Client: A leucine lies exposed on one helix of my target, the nucleoside-triphosphatase THEP1 from Sulfolobaceae, and an antibody Fv is modelled over it.

The target sequence is: MLEESKNALRVFITGNPGVGKTTILLFLINKLSENNYKVAGFYCPEVRENGRRIGFRIVDITTNEGDWLAKENAPGRVKIGKYTVLEDSAKRITEITLSNINKADVLAIDEIGPMELKIPTIKKLIETILNNQKPLIAVLHRTQKPMGGRIYVITVENRDSIKYEILNYILSSLD

The starting Fv is: VH: QITLKESGPTLVKPTQTLTLTCTFSGFSLSKRRVAGSWIRQPPGKALEWLASILNDDDKNYNPSLKSRLTVTKDTSKNQVVLTMTNMDPVDTATYYCARWYNGAFDYWGQGTLVTVSS VL: DIQMTQSPSSLSTSVGDRVTITCRASQDVYILLAWYQQKPGKAPKLLIYDADVLYSGVASRFSGSGSGTDFTFTISSLQPEDVATYFCQQNLITRITFGQGTKLEIK

Predicted starting complex, target first:
């Protein structure tokens, strides 16, 4: 006897940088929360000063706790390009995220991308989430290969309407 | 028709514990779609969110006040209860309960003014 | 916490005029922003959520726009009943903060 109907829901959001992928993910998370779905995961917003990117934060979705993930001109041993990885900060936030996975109805990641995959604690968290059977919504860097599931490509032209299409698909699949 | 009503003391002495009850009518807290929330407004000042509770009993607190706040619900009475310890004159405010809707608060109680003085 | 800063702090204008109020967030809140009207002695009323979505039953002269850190609330033609304080609220993942408000008066 087979259990093919048990395949986990997978929704991937991709597109060029700056097109609004994170905006769509956070919109979806808010709407899922309004429908009483608990969401766990993380996102990594950029930090800018005067239009120049100076680093990235990591933010836990369930609690909104956040800290620096990578920052230029910070002390530390691990570097990615001009950024120093703040390993203790990243570990603290990922531990919060891990503690909420079992209680969640839906998992979310922003972003599965080259930077995140070079940071061991983040890579481990991503792998843990990807191997979970719970529904997943993830922003996928344009250089990452699709992992099955439903893939939505965000463009400047479609971003205002496509978020409703994605939301309807997710809500109907969670029934 | 959805209505919310705050009840509790209007005068509290410094160091005492405030307990406020919000009673909901027109929908059931046992439904999974809505949360009860508490927001306060000192006279002439901005609104400050205090706490929210979901129907699965998950709770969120304002981090600056977390050690002083407890929010609970009683679904059989359709009520949400806020407890705030160690009241101080700076906590004098109108206290509102409100319903969460799509990232905002669409229904509010009329509010209750709580004065903290000796 | 995310600070929400409104401008102007007060505004006096005439019936029929276009009113514009701005709200600035201390960090990116994407489109997760709401606008409220509050009359003296009354609870707030929701006007707009998700930056630009009009709440059910709210008059069409009210609108919102913006994303990221900069948001605008507009009354296309001011009516006498619109005298109130208006404020924004962000909800980036349940961390809720409010703007300090803009008091709107009629000349």
């Amino acid at each position: 006897m087979l259990e093919e109907s048990k395949n986990a829901l997978r929704v991937f959001i991709t597109g060029n940088p700056g097109v609004g992928k994170t905006t769509i993910l956070l919109f979806l998370i808010n709407k899922l929360s309004e429908n009483n779905y608990k969401v766990a995961g993380f996102y990594c917003p950029e930090v800018r000063e005067n239009g120049r990117r100076i680093g990235f934060r990591i933010v836990d979705i369930t609690t909104n706790e956040g800290d620096w993930l990578a920052k230029e001109n910070a002390p530390g041993r691990v570097k990615i390009g001009k950024y120093t990885v703040l390993e203790d900060s990243a570990k603290r936030i990922t531990e919060i995220t891990l503690s909420n996975i079992n209680k969640a109805d839906v998992l979310a990641i922003d972003e599965i991308g080259p930077m995140e995959l070079k940071i061991p604690t983040i890579k481990k968290l991503i792998e843990t989430i990807l191997n979970n059977q719970k529904p997943l919504i993830a922003v996928l860097h344009r250089t990452q290969k699709p992992m099955g599931g439903r893939i939505y490509v965000i463009t400047v032209e479609n971003r205002d309407s496509i978020k409703y299409e994605i939301l309807n698909y997710i809500l109907s699949s969670l029934d | 028709q959805i209505t919310l009503k705050e009840s509790g003391p209007t005068l509290v002495k410094p160091t005492q514990t405030l307990t406020l009850t919000c009673t909901f009518s027109g929908f059931s807290l046992s439904k999974r779609r809505v949360a009860g929330s508490w927001i306060r407004q000192p006279p002439g000042k901005a609104l400050e969110w205090l706490a929210s509770i979901l129907n699965d009993d998950d709770k969120n607190y304002n981090p600056s006040l977390k050690s002083r706040l407890t929010v609970t619900k009683d679904t059989s009475k359709n009520q949400v209860v806020l407890t705030m310890t160690n009241m101080d004159p700076v906590d004098t405010a109108t206290y509102y309960c409100a319903r969460w809707y799509n990232g905002a608060f669409d229904y509010w109680g009329q509010g209750t003014l709580v004065t903290v003085s000796s | 916490d995310i600070q929400m800063t409104q401008s102007p702090s007060s505004l006096s204008t005439s019936v029929g005029d276009r009113v514009t109020i701005t709200c600035r967030a201390s960090q990116d809140v994407y489109i997760l922003l709401a606008w409220y009207q509050q009359k003296p002695g009354k609870a707030p009323k929701l006007l707009i959520y998700d930056a630009d979505v009009l709440y059910s039953g709210v008059a069409s002269r009210f609108s919102g726009s913006g994303s990221g850190t900069d948001f605008t609330f507009t009354i296309s033609s001011l009516q006498p009943e619109d005298v109130a304080t208006y404020f924004c609220q962000q909800n980036l993942i349940t961390r809720i903060t409010f703007g300090q408000g803009t008091k709107l008066e009629i000349k």

Consultant: All the complexes and binding outcomes here are computed, not measured. Numbering runs sequentially along each chain. HC and LC mark the antibody's heavy and light chains, and unmarked residues are the target's.

That leucine is Leu26, covered by LC Tyr30 and LC Ile93. Further along, HC Asn102 hydrogen-bonds to Lys31 and Glu34. Each mutant is compared with the reference, the best design so far.

Client: How do HC N55H and HC N102Q together alter the interaction?

Consultant: It is predicted to be greatly diminished. HC Asn55 only grazes Asn36, while the hydrogen bonds of HC Asn102 may not suit a longer amide. The mutant has no reliable pose, though, so neither mutation can be singled out.

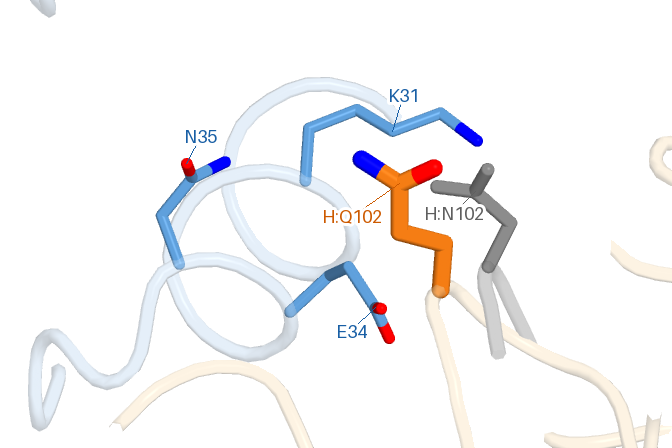
HC N102Q laid onto the reference pose near Lys31 and Glu34, with the old side chain gray, the new one orange and target residues blue. In every panel, a dashed line is a polar contact in that particular model; the text counts only contacts that most of the models share.

Client: What happens to binding with LC L32I and LC L92N?

Consultant: Predicted binding falls sharply. LC Leu32 rests against Asn30, and LC Leu92 brushes Leu26, Tyr43 and Asn64. Altered branching or added polarity may spoil that fit, but no dependable complex emerges to show it.

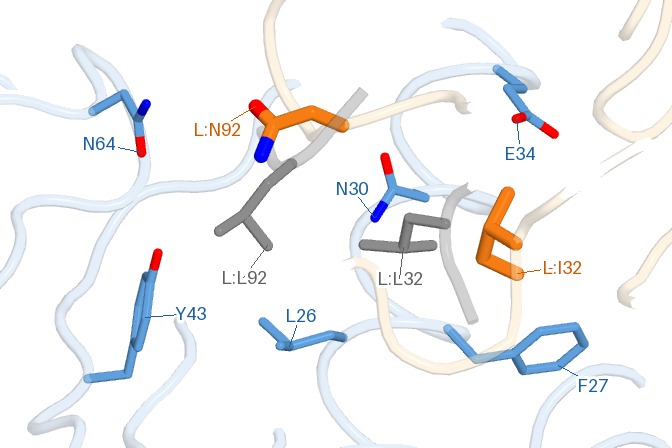
LC L32I and LC L92N beside Leu26, Asn30 and Tyr43.

Client: Would HC R33G be preferred over the reference?

Consultant: No, the reference is predicted to bind far better. HC Arg33 makes a backbone hydrogen bond to Asn36. Glycine might loosen that loop, although the mutant cannot be placed with confidence.

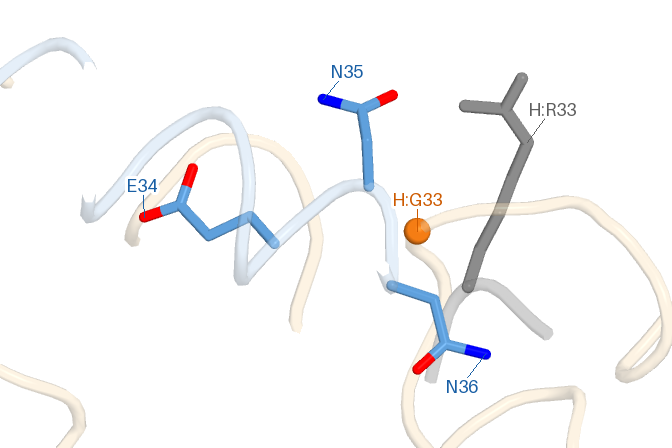
HC R33G near Glu34, Asn35 and Asn36.

Client: Does a mutant with HC L54K and LC I93L retain less affinity?

Consultant: No, it is predicted to hold much more, and it becomes the reference. HC Leu54 has no stable contact, whereas the lysine hydrogen-bonds to the backbone of Ser33. LC Leu93 keeps the isoleucine's contacts with Tyr43, Ile61 and Asn64 but leaves Leu26. HC Asp56 trades its Lys38 salt bridge for contact with Asn36. An amine plausibly suits the free carbonyls near a helix end, but either mutation could be responsible.

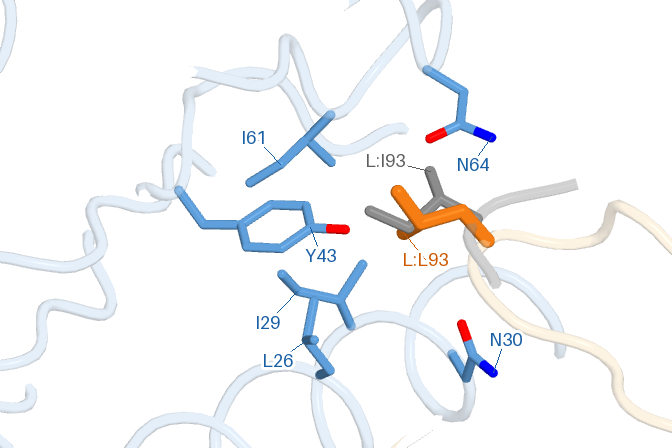
LC I93L among Leu26, Tyr43, Ile61 and Asn64.

Client: How does HC R33G alter the interaction on this background?

Consultant: The modelled interaction is enhanced, and the glycine is carried forward. Here HC Arg33 lies against Glu34 and Asn35, with a backbone-to-backbone bond to Glu34. Glycine only skims Glu34 and Asn36, while HC Asp56 gains a hydrogen bond to Asn36. Removing bulk may let the neighbouring loop settle. The same mutation can thus have opposite effects in different surroundings.

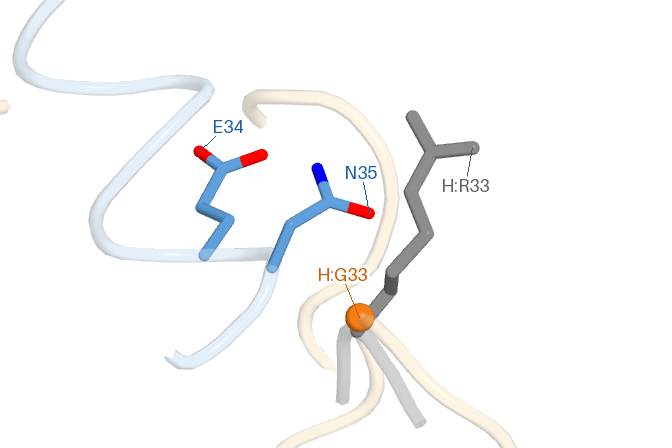
HC R33G beside Glu34 and Asn35.

Client: Suppose HC N55S goes in. What happens to binding?

Consultant: Predicted binding stays about level, so the reference stands. Serine hydrogen-bonds to Asn36 as the asparagine does, although HC Asp56 loses its own bond there.

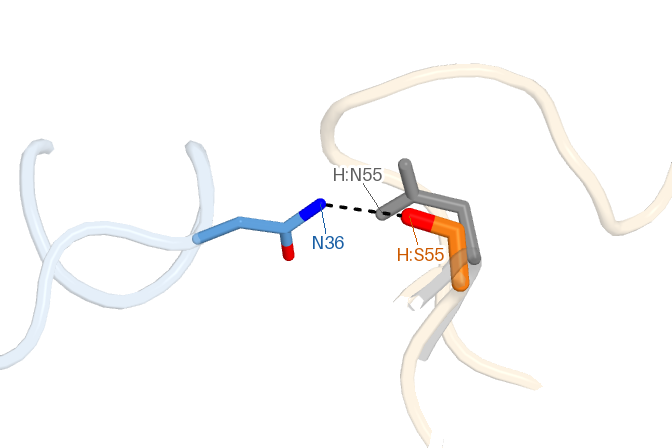
HC N55S next to Asn36.

Client: Would LC T94L be preferred for engaging the target?

Consultant: Yes, it is expected to bind better, and it is the new reference. LC Thr94 makes no lasting contact, but leucine lies across Asn30, Ser33 and Glu34. Even polar residues offer surface to pack against. That seems to outweigh the hydrogen bonds lost in this model, from HC Lys54 to Ser33 and from the HC Asn102 backbone to Lys31.

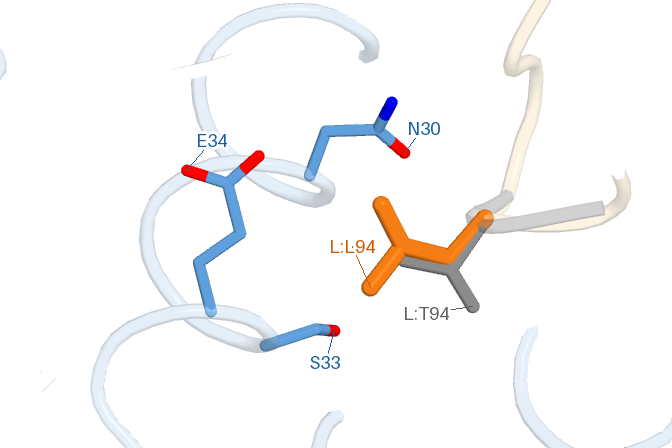
LC T94L with Asn30, Ser33 and Glu34.

Client: Does LC D50F plus LC L92T retain less affinity?

Consultant: Yes, far less by prediction. LC Asp50 sits at the fringe of Phe27, Lys31 and Tyr164, and LC Leu92 now presses on Leu26. Phenylalanine may crowd the edge, or threonine may cover Leu26 poorly. Without a trustworthy pose, both remain guesses.

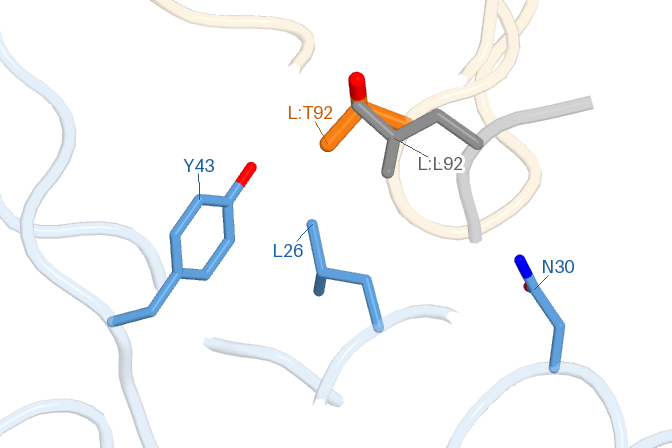
LC L92T near Leu26, Asn30 and Tyr43.

Client: How do HC K54L and LC Y30N change the interaction?

Consultant: It is greatly diminished in the prediction. HC Leu54 touches Asn36 in place of the lysine's bond to the Ser33 backbone, which the reference shows in this comparison. LC Asn30 bonds to the Thr23 backbone and meets Phe27, replacing the tyrosine's packing over Thr22, Thr23 and Leu26. HC Arg32 loses its bonds to Tyr37 and Asp175. New salt bridges from HC Asp56 and HC Asp58 to Lys38 apparently cannot compensate.

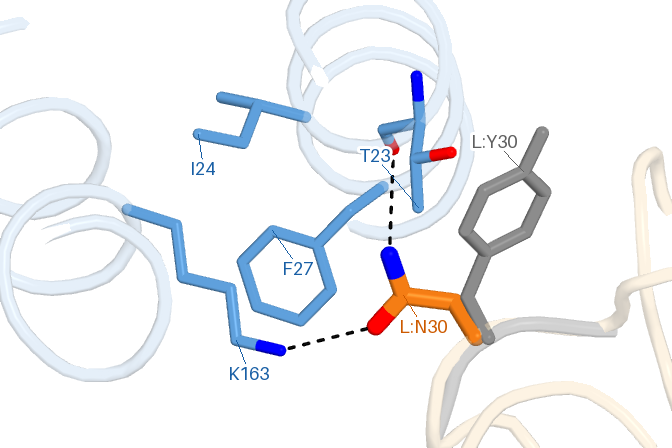
LC Y30N near Thr23 and Phe27, with the reference binder laid onto the mutant's pose.

Client: With LC Leu94 in place, what does HC N55S do to binding?

Consultant: Computed binding again hardly moves, and the asparagine stays. Serine keeps the Asn36 bond, HC Asp56 loses its own, and HC Arg32 picks up contact with Asn35.

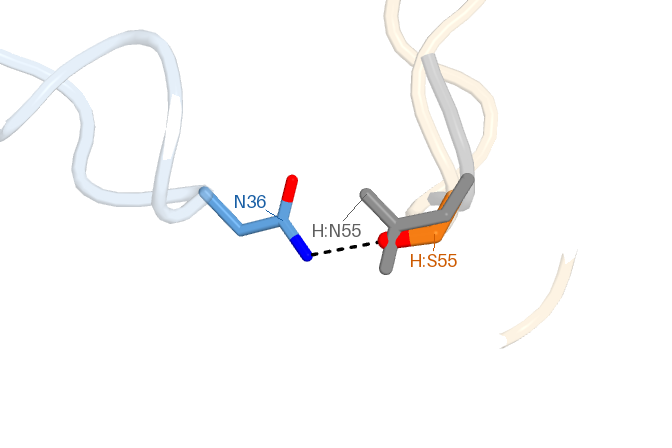
HC N55S beside Asn36.

Client: Would LC Y30D be preferred over the reference?

Consultant: No, the reference is expected to bind much better. Aspartate leaves Thr22 and Leu26, touches Thr23 and Phe27, and forms a salt bridge with Lys163. LC Asp28 and LC Ile31 gain contacts, but HC Arg32 loses Asp175 and HC Asp56 loses Asn36. The tyrosine ring probably helps seat the whole Fv in a way that a charge pair cannot.

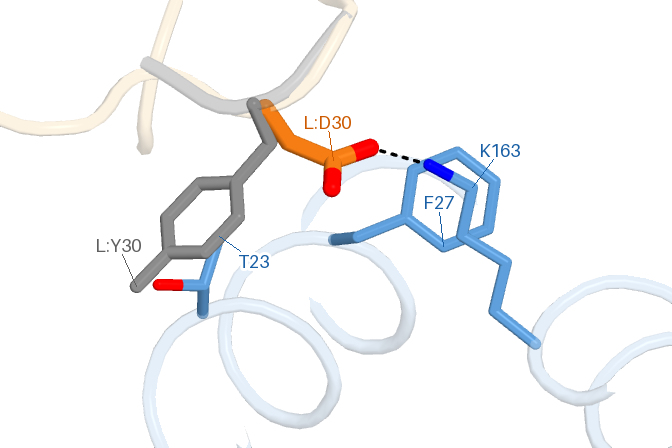
LC Y30D near Thr23, Phe27 and Lys163, with the reference binder laid onto the mutant's pose.

Client: Does HC R32K retain less affinity?

Consultant: No, predicted affinity is about the same, and the reference is kept. HC Arg32 rests on Tyr37, hydrogen-bonds to it and pairs with Asp175, while lysine just lies against Asn35. Those bonds may be worth little where water competes for them.

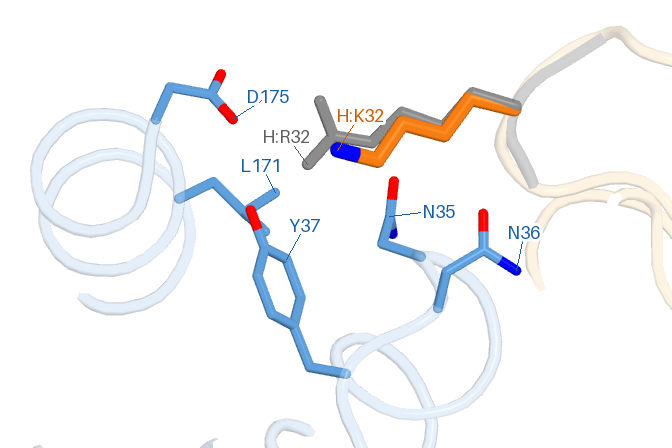
HC R32K among Asn35, Tyr37 and Asp175.

Client: How does LC R95G alter the interaction?

Consultant: The modelled strength is essentially unaltered, so the mutation is not adopted. The arginine only grazes Thr63 and Asn64, and glycine has no steady partner, so there is probably little to lose. LC Leu94 gains a backbone bond to Asn30 as LC Leu32 loses contact with it.

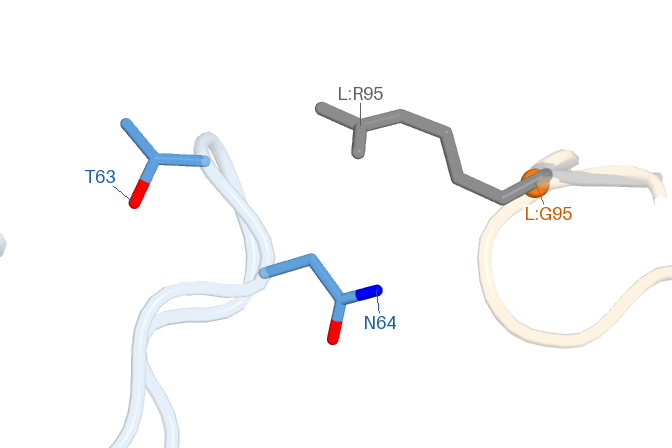
LC R95G near Thr63 and Asn64.

Client: What happens if HC R32K and HC N55Q come together?

Consultant: Predicted binding stays roughly put, as does the reference. Here lysine keeps the Tyr37 contacts and touches Asn35, without the Asp175 bridge. Glutamine preserves the bond to Asn36, though HC Asp56 loses its own. Both positions seem to tolerate similar polar residues.

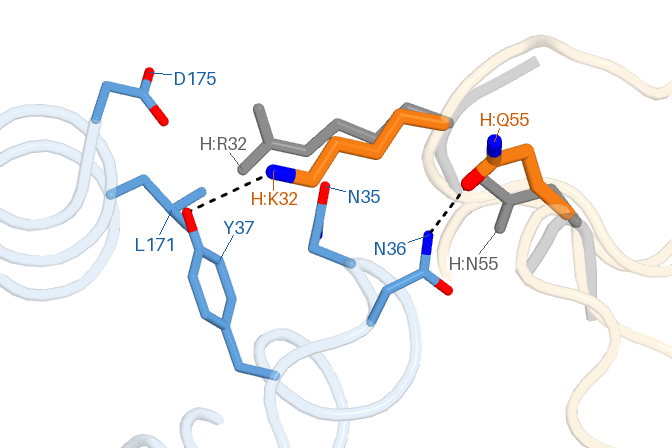
HC R32K and HC N55Q around Asn35, Asn36 and Tyr37.

Client: Would HC D56S with LC L94H be preferred?

Consultant: No, the reference is predicted to bind better. Serine keeps the aspartate's contacts with Asn36. Histidine still meets Asn30 and Glu34 and adds a bond to the Asn30 backbone, but leaves Ser33. Poorer nonpolar packing is a plausible cause, although neither mutation is seen alone.

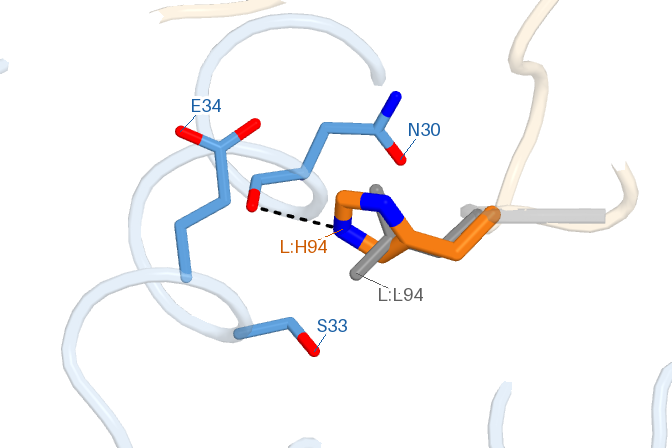
LC L94H with Asn30, Ser33 and Glu34.

Client: Does LC N91S with LC R95P retain less affinity?

Consultant: Yes, it is predicted to retain far less. LC Asn91 makes a backbone bond to Asn30, while LC Arg95 is peripheral. Proline's rigid backbone or the smaller serine could reshape their loop, but there is no convincing pose to tell which.

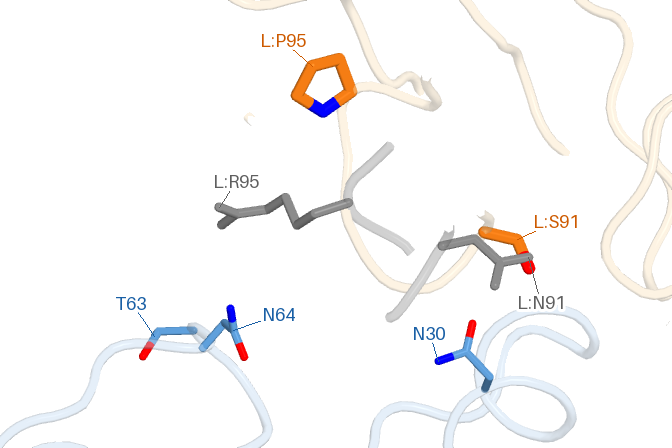
LC N91S and LC R95P near Asn30, Thr63 and Asn64.

Client: Which design ranks best overall?

Consultant: The one carrying HC R33G, HC L54K, LC I93L and LC T94L. It is predicted to bind far better than the start, with a confidently modelled interface.

Its sequence is: VH: QITLKESGPTLVKPTQTLTLTCTFSGFSLSKRGVAGSWIRQPPGKALEWLASIKNDDDKNYNPSLKSRLTVTKDTSKNQVVLTMTNMDPVDTATYYCARWYNGAFDYWGQGTLVTVSS VL: DIQMTQSPSSLSTSVGDRVTITCRASQDVYILLAWYQQKPGKAPKLLIYDADVLYSGVASRFSGSGSGTDFTFTISSLQPEDVATYFCQQNLLLRITFGQGTKLEIK

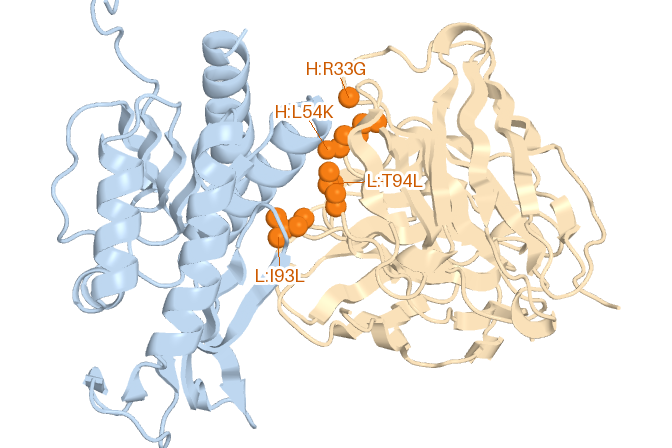
The whole final complex, with the target pale blue, the binder pale orange and side chains that differ from the start as orange spheres.

Client: So what does this target want from a binder?

Consultant: The predictions favor nonpolar cover along its helix: aromatic LC Tyr30 over Thr22, Thr23 and Leu26, LC Leu32 and LC Leu92 against Leu26, and LC Leu94 across Asn30, Ser33 and Glu34. Hydrogen bonds surround that packing, from the backbone of LC Asn91 and LC Leu93 to Asn30, from HC Asn102 to Lys31, and from HC Trp100 and HC Gly103 to Glu34.

They also favor HC Lys54 together with LC Leu93, and HC Gly33 only once that pair is present. HC position 55 accepts several polar partners for Asn36, HC position 32 takes arginine or lysine, and LC position 95 can do without its side chain.

They argue against small polar residues at LC position 30, even when new salt bridges appear. Polar replacements for LC Leu92 or LC Leu94, a longer amide at HC position 102 and proline at LC position 95 also look risky, though each appears only alongside another mutation.